# Design review: a minibinder against a Bacillota flagellar protein

The target was a flagellar protein from Bacillota, and the sequence used may represent one domain of it.

Target sequence: MAELANCSRCDRLFLKGARTICQNCYQQEEEAFRTVYQFMSKRKNREATMSEIVENTGVDEELIIKFIKEKRLLPSEFPNIGYPCSHCGNYITAGNLCISCREKLKKDLQQYEAQKERRIEEDKERQKTYYSFDD

Starting design, an 85-residue minibinder: SILKMQIRATKQRIEYYKEAVKKLKIEHAEVKKALKEAPPAFKAAVQDEFEIVDMNLLDSQEDLEMNQYRLMKLEIELAAEEANN

Structure prediction before any mutation:
């Protein structure tokens, strides 16, 4: 039985199959991909940056990033197709965070959790000393 | 208070992304096995599916980590506010 859902791109109702976007948005994305790929496949454009791709094709940067994340545009074929890390702005070709920012976040979380654990243990020691002294 | 509401909302997003990561890890393992076992005629199609699932798993893991970091910062801020009262 078909399931109604909202298109994740245009928010219109559609009969959901395997895709999360409606047929119209899917066709628009495929047309945009063809435009970008044809532009970059020309030898002179193989090394185009994100800014150059947007300027020459009119395709939104976020959609081009989607193609990179989907591995439809590969850095092995197109060496300058990076986009900025959400945290530091350094250029990446996968995910939303560069490796160093992701490691930094994990390290800060580990230190915070260790600090919380020390405070809990110190509170236990103060409670233990208080009871012993009062006895 | 605004901070306590933000903390509650962030905890809800963390639980959402924990469940998403759990489901994607299962799907990732299933598609990886399918890729290894796929006949040559189907390997390209299964590889395309694997790349989508791999991307979705990485995205969800990063969203989880970013929300955990957000929660940490909100908890530090709340503790500082309560110490000033």
């Amino acid at each position: 039985m078909a399931e109604l859902a909202n298109c994740s791109r245009c928010d219109r109702l559609f009969l959901k199959g395997a895709r999360t976007i409606c047929q119209n948005c899917y066709q628009q994305e495929e047309e945009a991909f063809r435009t970008v790929y044809q532009f970059m496949s020309k030898r002179k454009n193989r090394e185009a940056t994100m800014s150059e791709i947007v300027e020459n094709t009119g395709v939104d940067e976020e959609l081009i990033i989607k193609f990179i994340k989907e591995k439809r545009l590969l850095p092995s074929e197109f060496p300058n197709i990076g986009y900025p890390c959400s945290h530091c702005g350094n250029y990446i070709t996968a995910g939303n965070l560069c490796i160093s920012c992701r490691e930094k976040l994990k390290k800060d979380l580990q230190q915070y959790e260790a600090q919380k654990e020390r405070r809990i243990e110190e509170d236990k020691e103060r409670q233990k000393t208080y009871y012993s002294f009062d006895d | 208070s605004i901070l306590k509401m933000q903390i509650r909302a962030t905890k809800q997003r963390i639980e959402y992304y924990k469940e998403a990561v759990k489901k994607l890890k299962i799907e990732h393992a299933e598609v990886k096995k399918a890729l290894k076992e796929a006949p040559p005629a189907f390997k390209a199609a299964v590889q395309d599916e694997f790349e989508i699932v791999d991307m979705n798993l990485l995205d969800s893991q990063e969203d989880l980590e970013m929300n955990q970091y957000r929660l940490m910062k909100l908890e530090i801020e709340l503790a500082a506010e309560e110490a000033n009262n």

The site ran from the target's charged K69, E70 and K71, across a loop carrying G95, N96 and L97, to a helical stretch where L105, L109 and Y112 lay among R102, K106 and D108. The binder met this surface with its second helix, which held every replaced residue unless noted otherwise.

All structures and binding effects were computed rather than measured, and may be mistaken. Each trial made replacements in the incumbent, the best design up to that point, and was compared with it.

## 1. L58F and Q68V

In the starting design, binder L58 rested against target G95, and binder Q68 against target L109. Replacing both greatly reduced predicted binding. The variant could not be placed reliably on the target, so no contacts explained the loss, and neither replacement could be singled out.

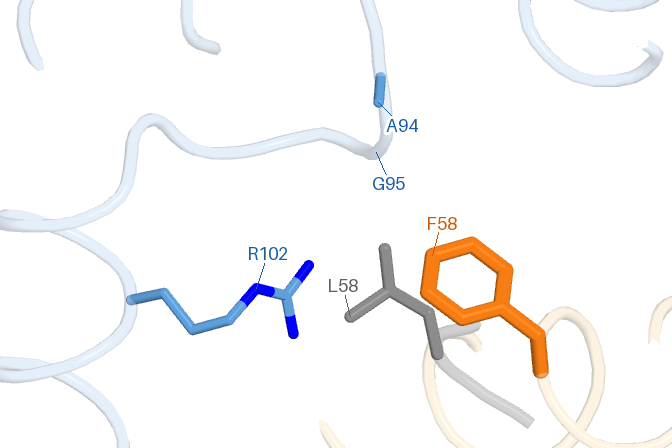
L58F near target A94, G95 and R102, with the old side chain gray, the new one orange and target residues blue. Only one of the repeated predictions is pictured each time, with dashes for its possible hydrogen bonds; the text counts only contacts that most of the models share.

## 2. E51I and E62R

Binder E51 touched target K71. Binder E62 lay against target G95, N96 and R102, hydrogen bonding to N96 and to the backbone of N96 and L97. The pair was computed to be strongly unfavorable, and no dependable complex emerged. Arginine probably could not stand in for a carboxylate as a hydrogen bond acceptor beside the positive R102, though E51I may also have contributed.

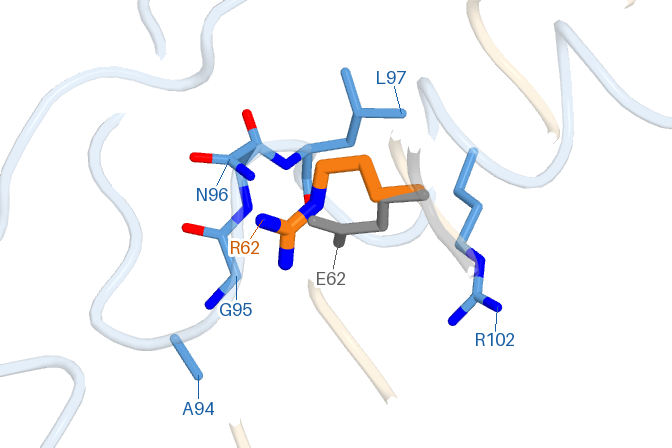
E62R, overlaid on the earlier design's pose, with target G95, N96, L97 and R102.

## 3. E65L and Q68L

Binder E65 formed salt bridges with target R102 and K106, while binder Q68 met target L109. Predicted binding improved greatly, and this variant became the incumbent.

L65 gave up the salt bridges but stayed against R102 and K106 and also reached target L105, while L68 remained on L109. Binder E62 shifted its packing from target R102 to L97. Leucine likely suited this helix because the target's leucines and the aliphatic stems of its basic residues offered a nonpolar surface. The separate share of each replacement was unknown.

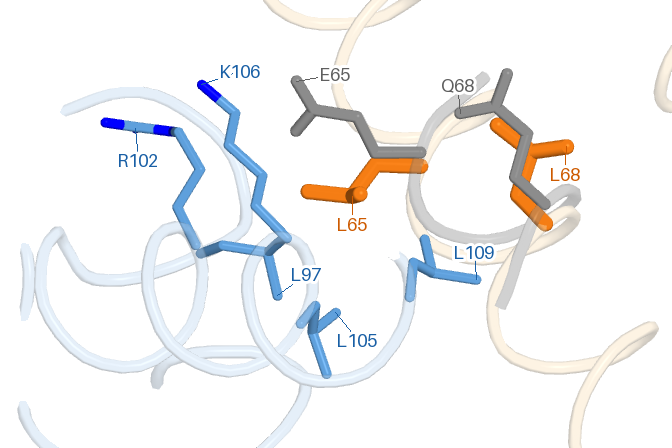
E65L and Q68L with target L97, R102, L105, K106 and L109.

## 4. M66V

Binder M66 sat against L97 in the target loop. With valine there, predicted binding was essentially unchanged, and methionine stayed. V66 still reached L97, suggesting that a shorter nonpolar side chain was enough for this contact.

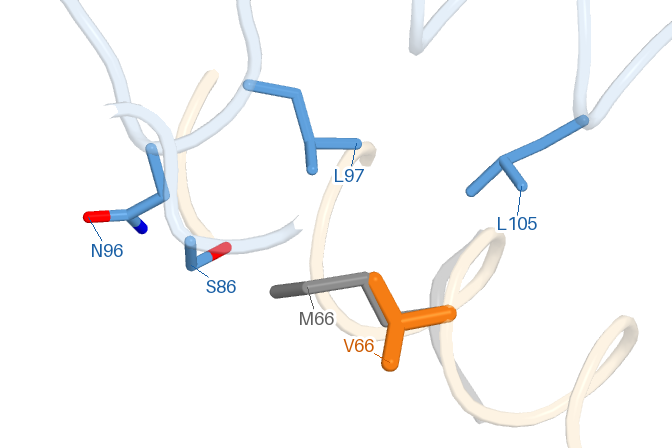
M66V with target S86, N96, L97 and L105.

## 5. E62D

In the incumbent, binder E62 touched target G95, N96 and L97, hydrogen bonded to the backbone of N96 and L97, and paired with R102. The replacement was predicted to strengthen binding and was carried forward.

D62 kept the backbone bonds and the salt bridge while leaving G95. Elsewhere, binder L58 reached target A94, binder D59 met target K69, and binder D63 hydrogen bonded to target N96. Holding the same partners with a side chain one methylene shorter may have drawn the helix closer to the target.

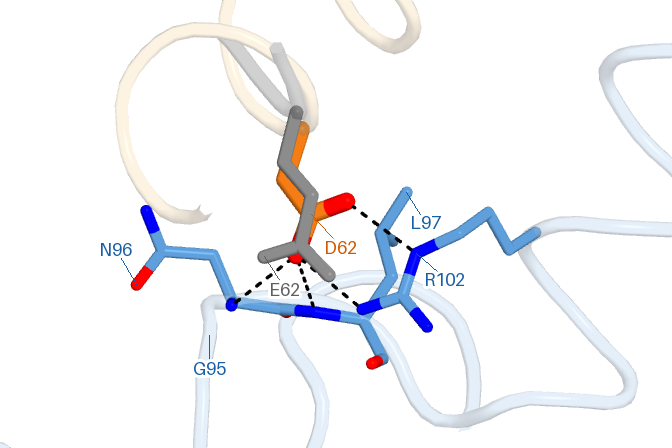
E62D with target G95, N96, L97 and R102.

## 6. L58F and L65A

Binder L58 lay on target A94 and G95, and binder L65 nestled among target L97, R102, L105 and K106. The variant was a poorer predicted binder. F58 kept its neighbors and added R102, but A65 only grazed L97, L105 and L109, and binder E75 lost a salt bridge to target K116. Lost nonpolar bulk at 65 was a plausible cause, although it was not tested alone.

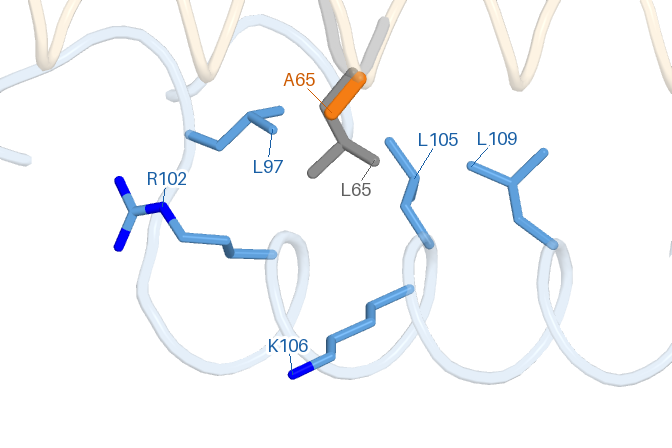
L65A with target L97, R102, L105, K106 and L109.

## 7. M55G and D63N

Binder M55 leaned on target K69 and E70, and binder D63 hydrogen bonded to target N96. Together the replacements were computed to be favorable, and both entered the incumbent.

G55 made only faint contact with K69, and N63 kept the bond to N96. Binder E51 gained contact and a salt bridge with target K71, while binder I52 settled against E70. Removing the methionine may have let these neighbors approach, but the loss of charge at 63 could also have mattered.

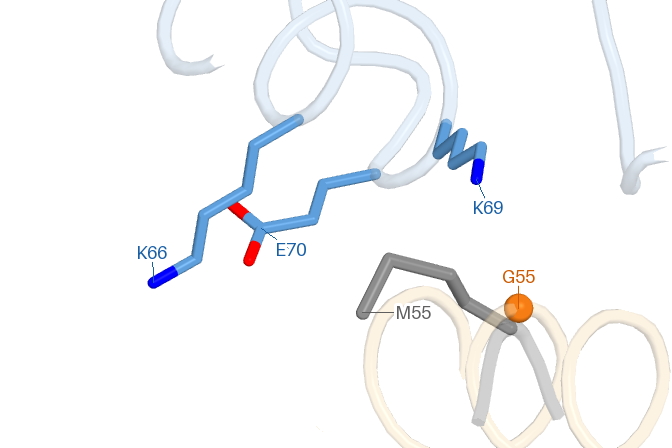
M55G with target K66, K69 and E70.

## 8. I52E and L58A

Binder I52 contacted target E70, and binder L58 covered target A94 and G95. This pair was expected to hurt binding. E52 found no lasting partner, and A58 only brushed G95. A carboxylate near the acidic E70 was probably unwelcome, though the smaller side chain at 58 could have added to the cost.

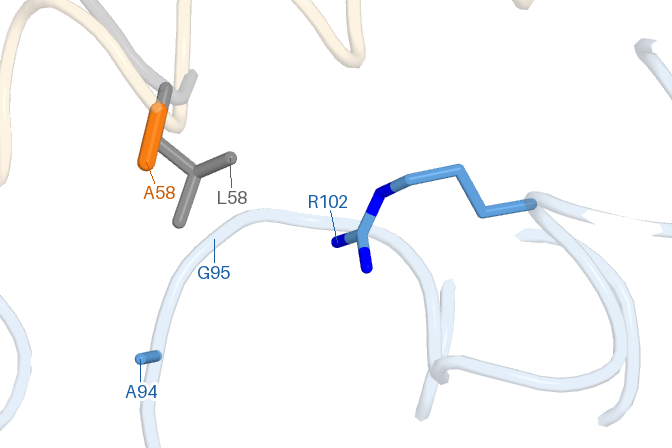
L58A with target A94, G95 and R102.

## 9. E27V

E27, on the binder's first helix, lay just within reach of target loop residues G17 and A18. The replacement left predicted binding about level and was not kept. V27 had no persistent target contact, consistent with a position at the fringe of the interface.

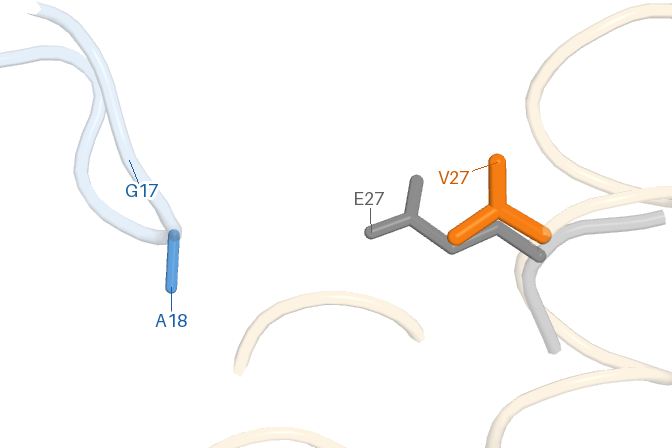
E27V with target G17 and A18.

## 10. I52N

Binder I52, which rested on target E70, was replaced alone. Asparagine was predicted to weaken binding. N52 scarcely reached E70, and the salt bridge between binder E51 and target K71 disappeared. Isoleucine's bulk likely steadied this end of the interface, a reading that also fitted the glutamate variant in trial 8.

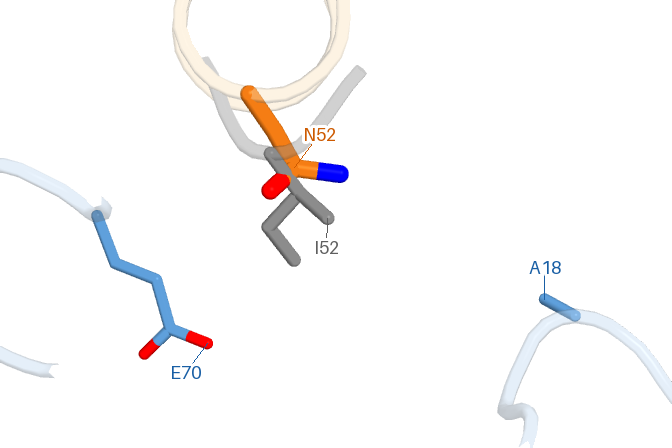
I52N with target A18 and E70.

## 11. D59Q and Y69L

Binder D59 lay against target K69 in a salt bridge and shared a backbone hydrogen bond with target N96. Binder Y69 touched target L105 and D108 and hydrogen bonded to the latter. Predicted binding was sharply reduced.

Q59 still touched K69 and L69 still touched L105, but their polar bonds were gone. Binder E51 and I52 also parted from target K71 and E70. Losing the charge at 59, the hydroxyl-bearing ring at 69, or both could have loosened the helix.

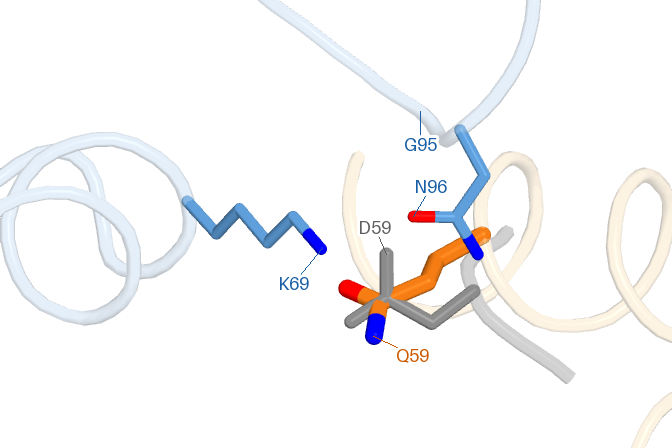
D59Q with target K69, G95 and N96.

## 12. D59F and N63D

Binder D59 paired with target K69, and both it and binder N63 hydrogen bonded with target N96. The replacements were computed to be unfavorable.

F59 lay against target K71, G95 and N96 with no salt bridge. D63 kept its bond to N96, which binder M66 now touched as well, but binder E51 and I52 lost their hold on target K71 and E70. The bulky, uncharged ring probably disturbed that end of the site, though its effect was not isolated.

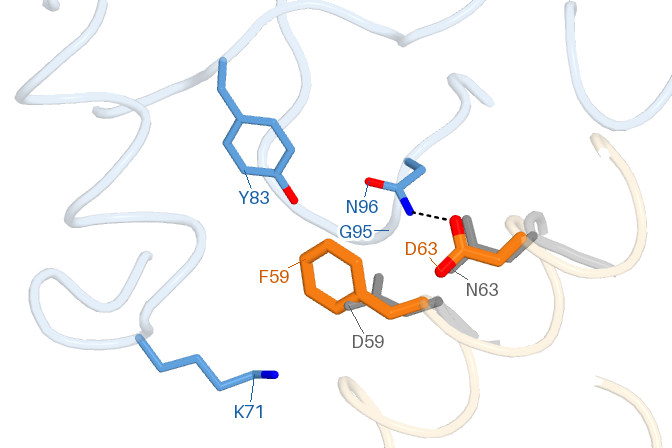
D59F and N63D with target K71, Y83, G95 and N96, the old binder overlaid on the new pose.

## 13. V53F and Y69W

Binder V53 skimmed target A18, while binder Y69 lay on target L105 and bonded to D108. The variant was a comparable predicted binder, so the incumbent stood. F53 made fuller contact with A18, and W69 kept the tyrosine's interactions while adding target H87. Binder E75 lost its salt bridge to target K116. Tryptophan apparently served as another aromatic hydrogen bond donor, but the added contacts brought no clear net gain.

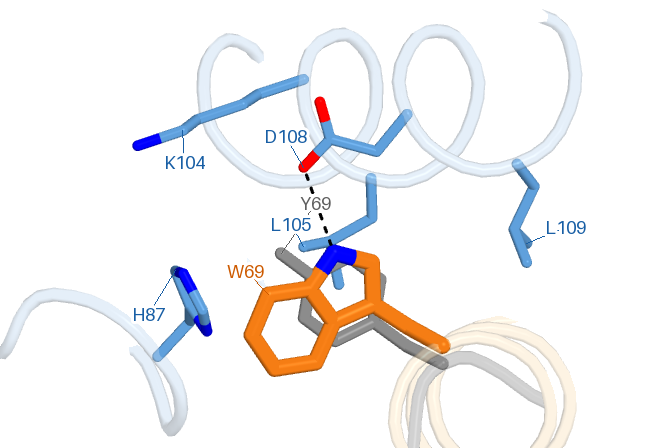
Y69W with target H87, K104, L105, D108 and L109.

## 14. N56S

Binder N56 had only a glancing contact with target A18. Serine was expected neither to help nor to hurt appreciably and was not adopted. S56 held no steady contact with the target, suggesting that the original one had contributed little.

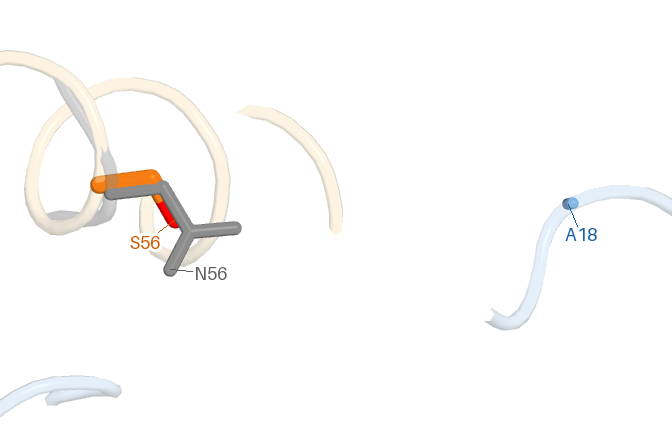
N56S with target A18.

## 15. D59K

This replacement reversed the charge of binder D59, the partner of target K69 and N96. It was predicted to weaken binding severely. K59 only grazed target G95 and N96, and binder I52 came away from target E70. The likely reason was that attraction to K69 had become repulsion. The glutamine and phenylalanine variants had lacked the same salt bridge, but here position 59 was implicated on its own.

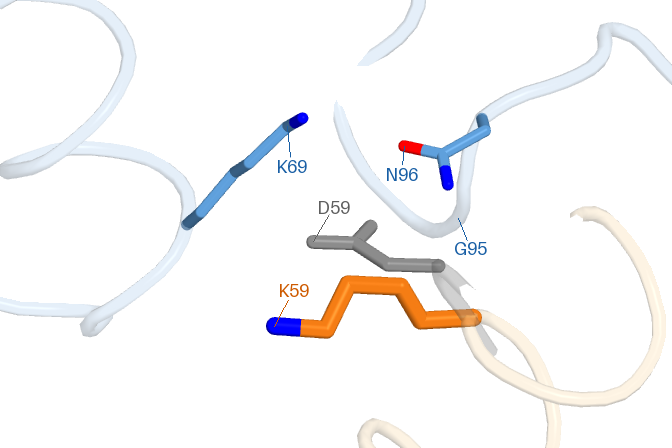
D59K with target K69, G95 and N96.

## 16. L58T

Binder L58 sat over A94 and G95 of the target loop. Predicted binding hardly moved with threonine, and leucine was retained. T58 made only light contact with target G95 and R102, so close packing here seemed dispensable. This hinted that the accompanying replacements mattered more in trials 1, 6 and 8, without establishing that phenylalanine or alanine was harmless.

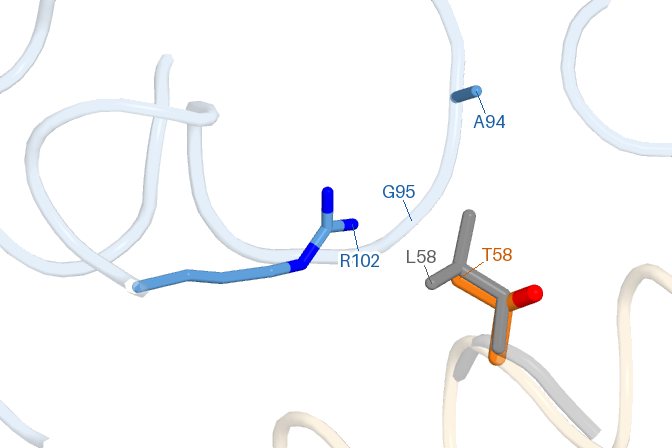
L58T with target A94, G95 and R102.

## 17. E49F and D62L

Binder E49 touched target A18. Binder D62 lay against target N96 and L97, bonded to their backbone and formed a salt bridge with R102. The variant was a far poorer predicted binder, with no trustworthy bound arrangement to inspect. Leucine could supply none of the aspartate's polar bonds, a likely cause that echoed trial 2, although E49F could not be excluded.

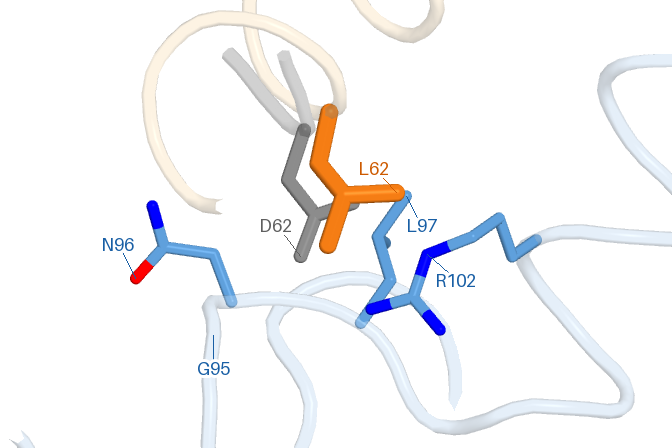
D62L, overlaid on the earlier design's pose, with target G95, N96, L97 and R102.

## 18. L68F

Binder L68 rested against target L109. Phenylalanine was computed to be roughly neutral, and the incumbent was kept. F68 met the same residue and gained no other, suggesting that leucine already covered the useful surface.

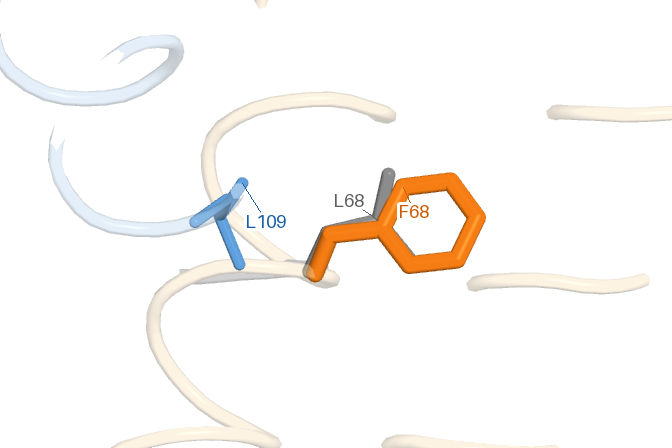
L68F with target L109.

## The resulting design

The best design overall came from trial 7 and carried M55G, E62D, D63N, E65L and Q68L. It was a far better predicted binder than the start, and its interface was modelled with confidence.

Final sequence: SILKMQIRATKQRIEYYKEAVKKLKIEHAEVKKALKEAPPAFKAAVQDEFEIVDGNLLDSQDNLLMNLYRLMKLEIELAAEEANN

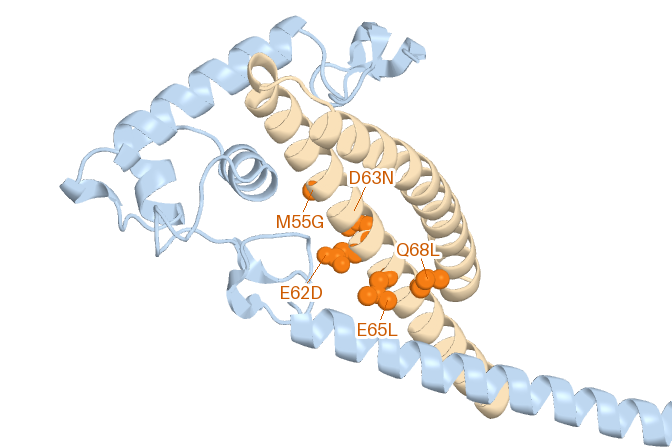
The whole final complex, with the target pale blue, the binder pale orange and side chains that differ from the start as orange spheres.

## What this target wanted from a binder

The predictions favored a helix with acidic residues at the center of its binding face. Binder D59 paired with target K69, and binder D62 engaged target R102 and the backbone of N96 and L97, where aspartate was preferred to glutamate.

Along the target helix, they favored leucines at binder 65 and 68, introduced together, even at the price of salt bridges. An aromatic hydrogen bond donor at binder 69 appeared to suit target L105 and D108, while positions 66 and 68 each tolerated another nonpolar side chain. Binder M72, E75 and I76 contacted target Y112 but were never varied.

Near target E70 and K71, the predictions favored isoleucine at binder 52, beside the salt bridge made by binder E51. Glycine at 55 was favored in combination with asparagine at 63. Binder positions 27, 53, 56 and 58 showed some latitude. The clearest things to avoid were a positive charge at 59 and a small polar residue at 52. Paired replacements also argued, less directly, against removing the acid at 59 or 62, shrinking 65 to alanine, or giving up the aromatic donor at 69.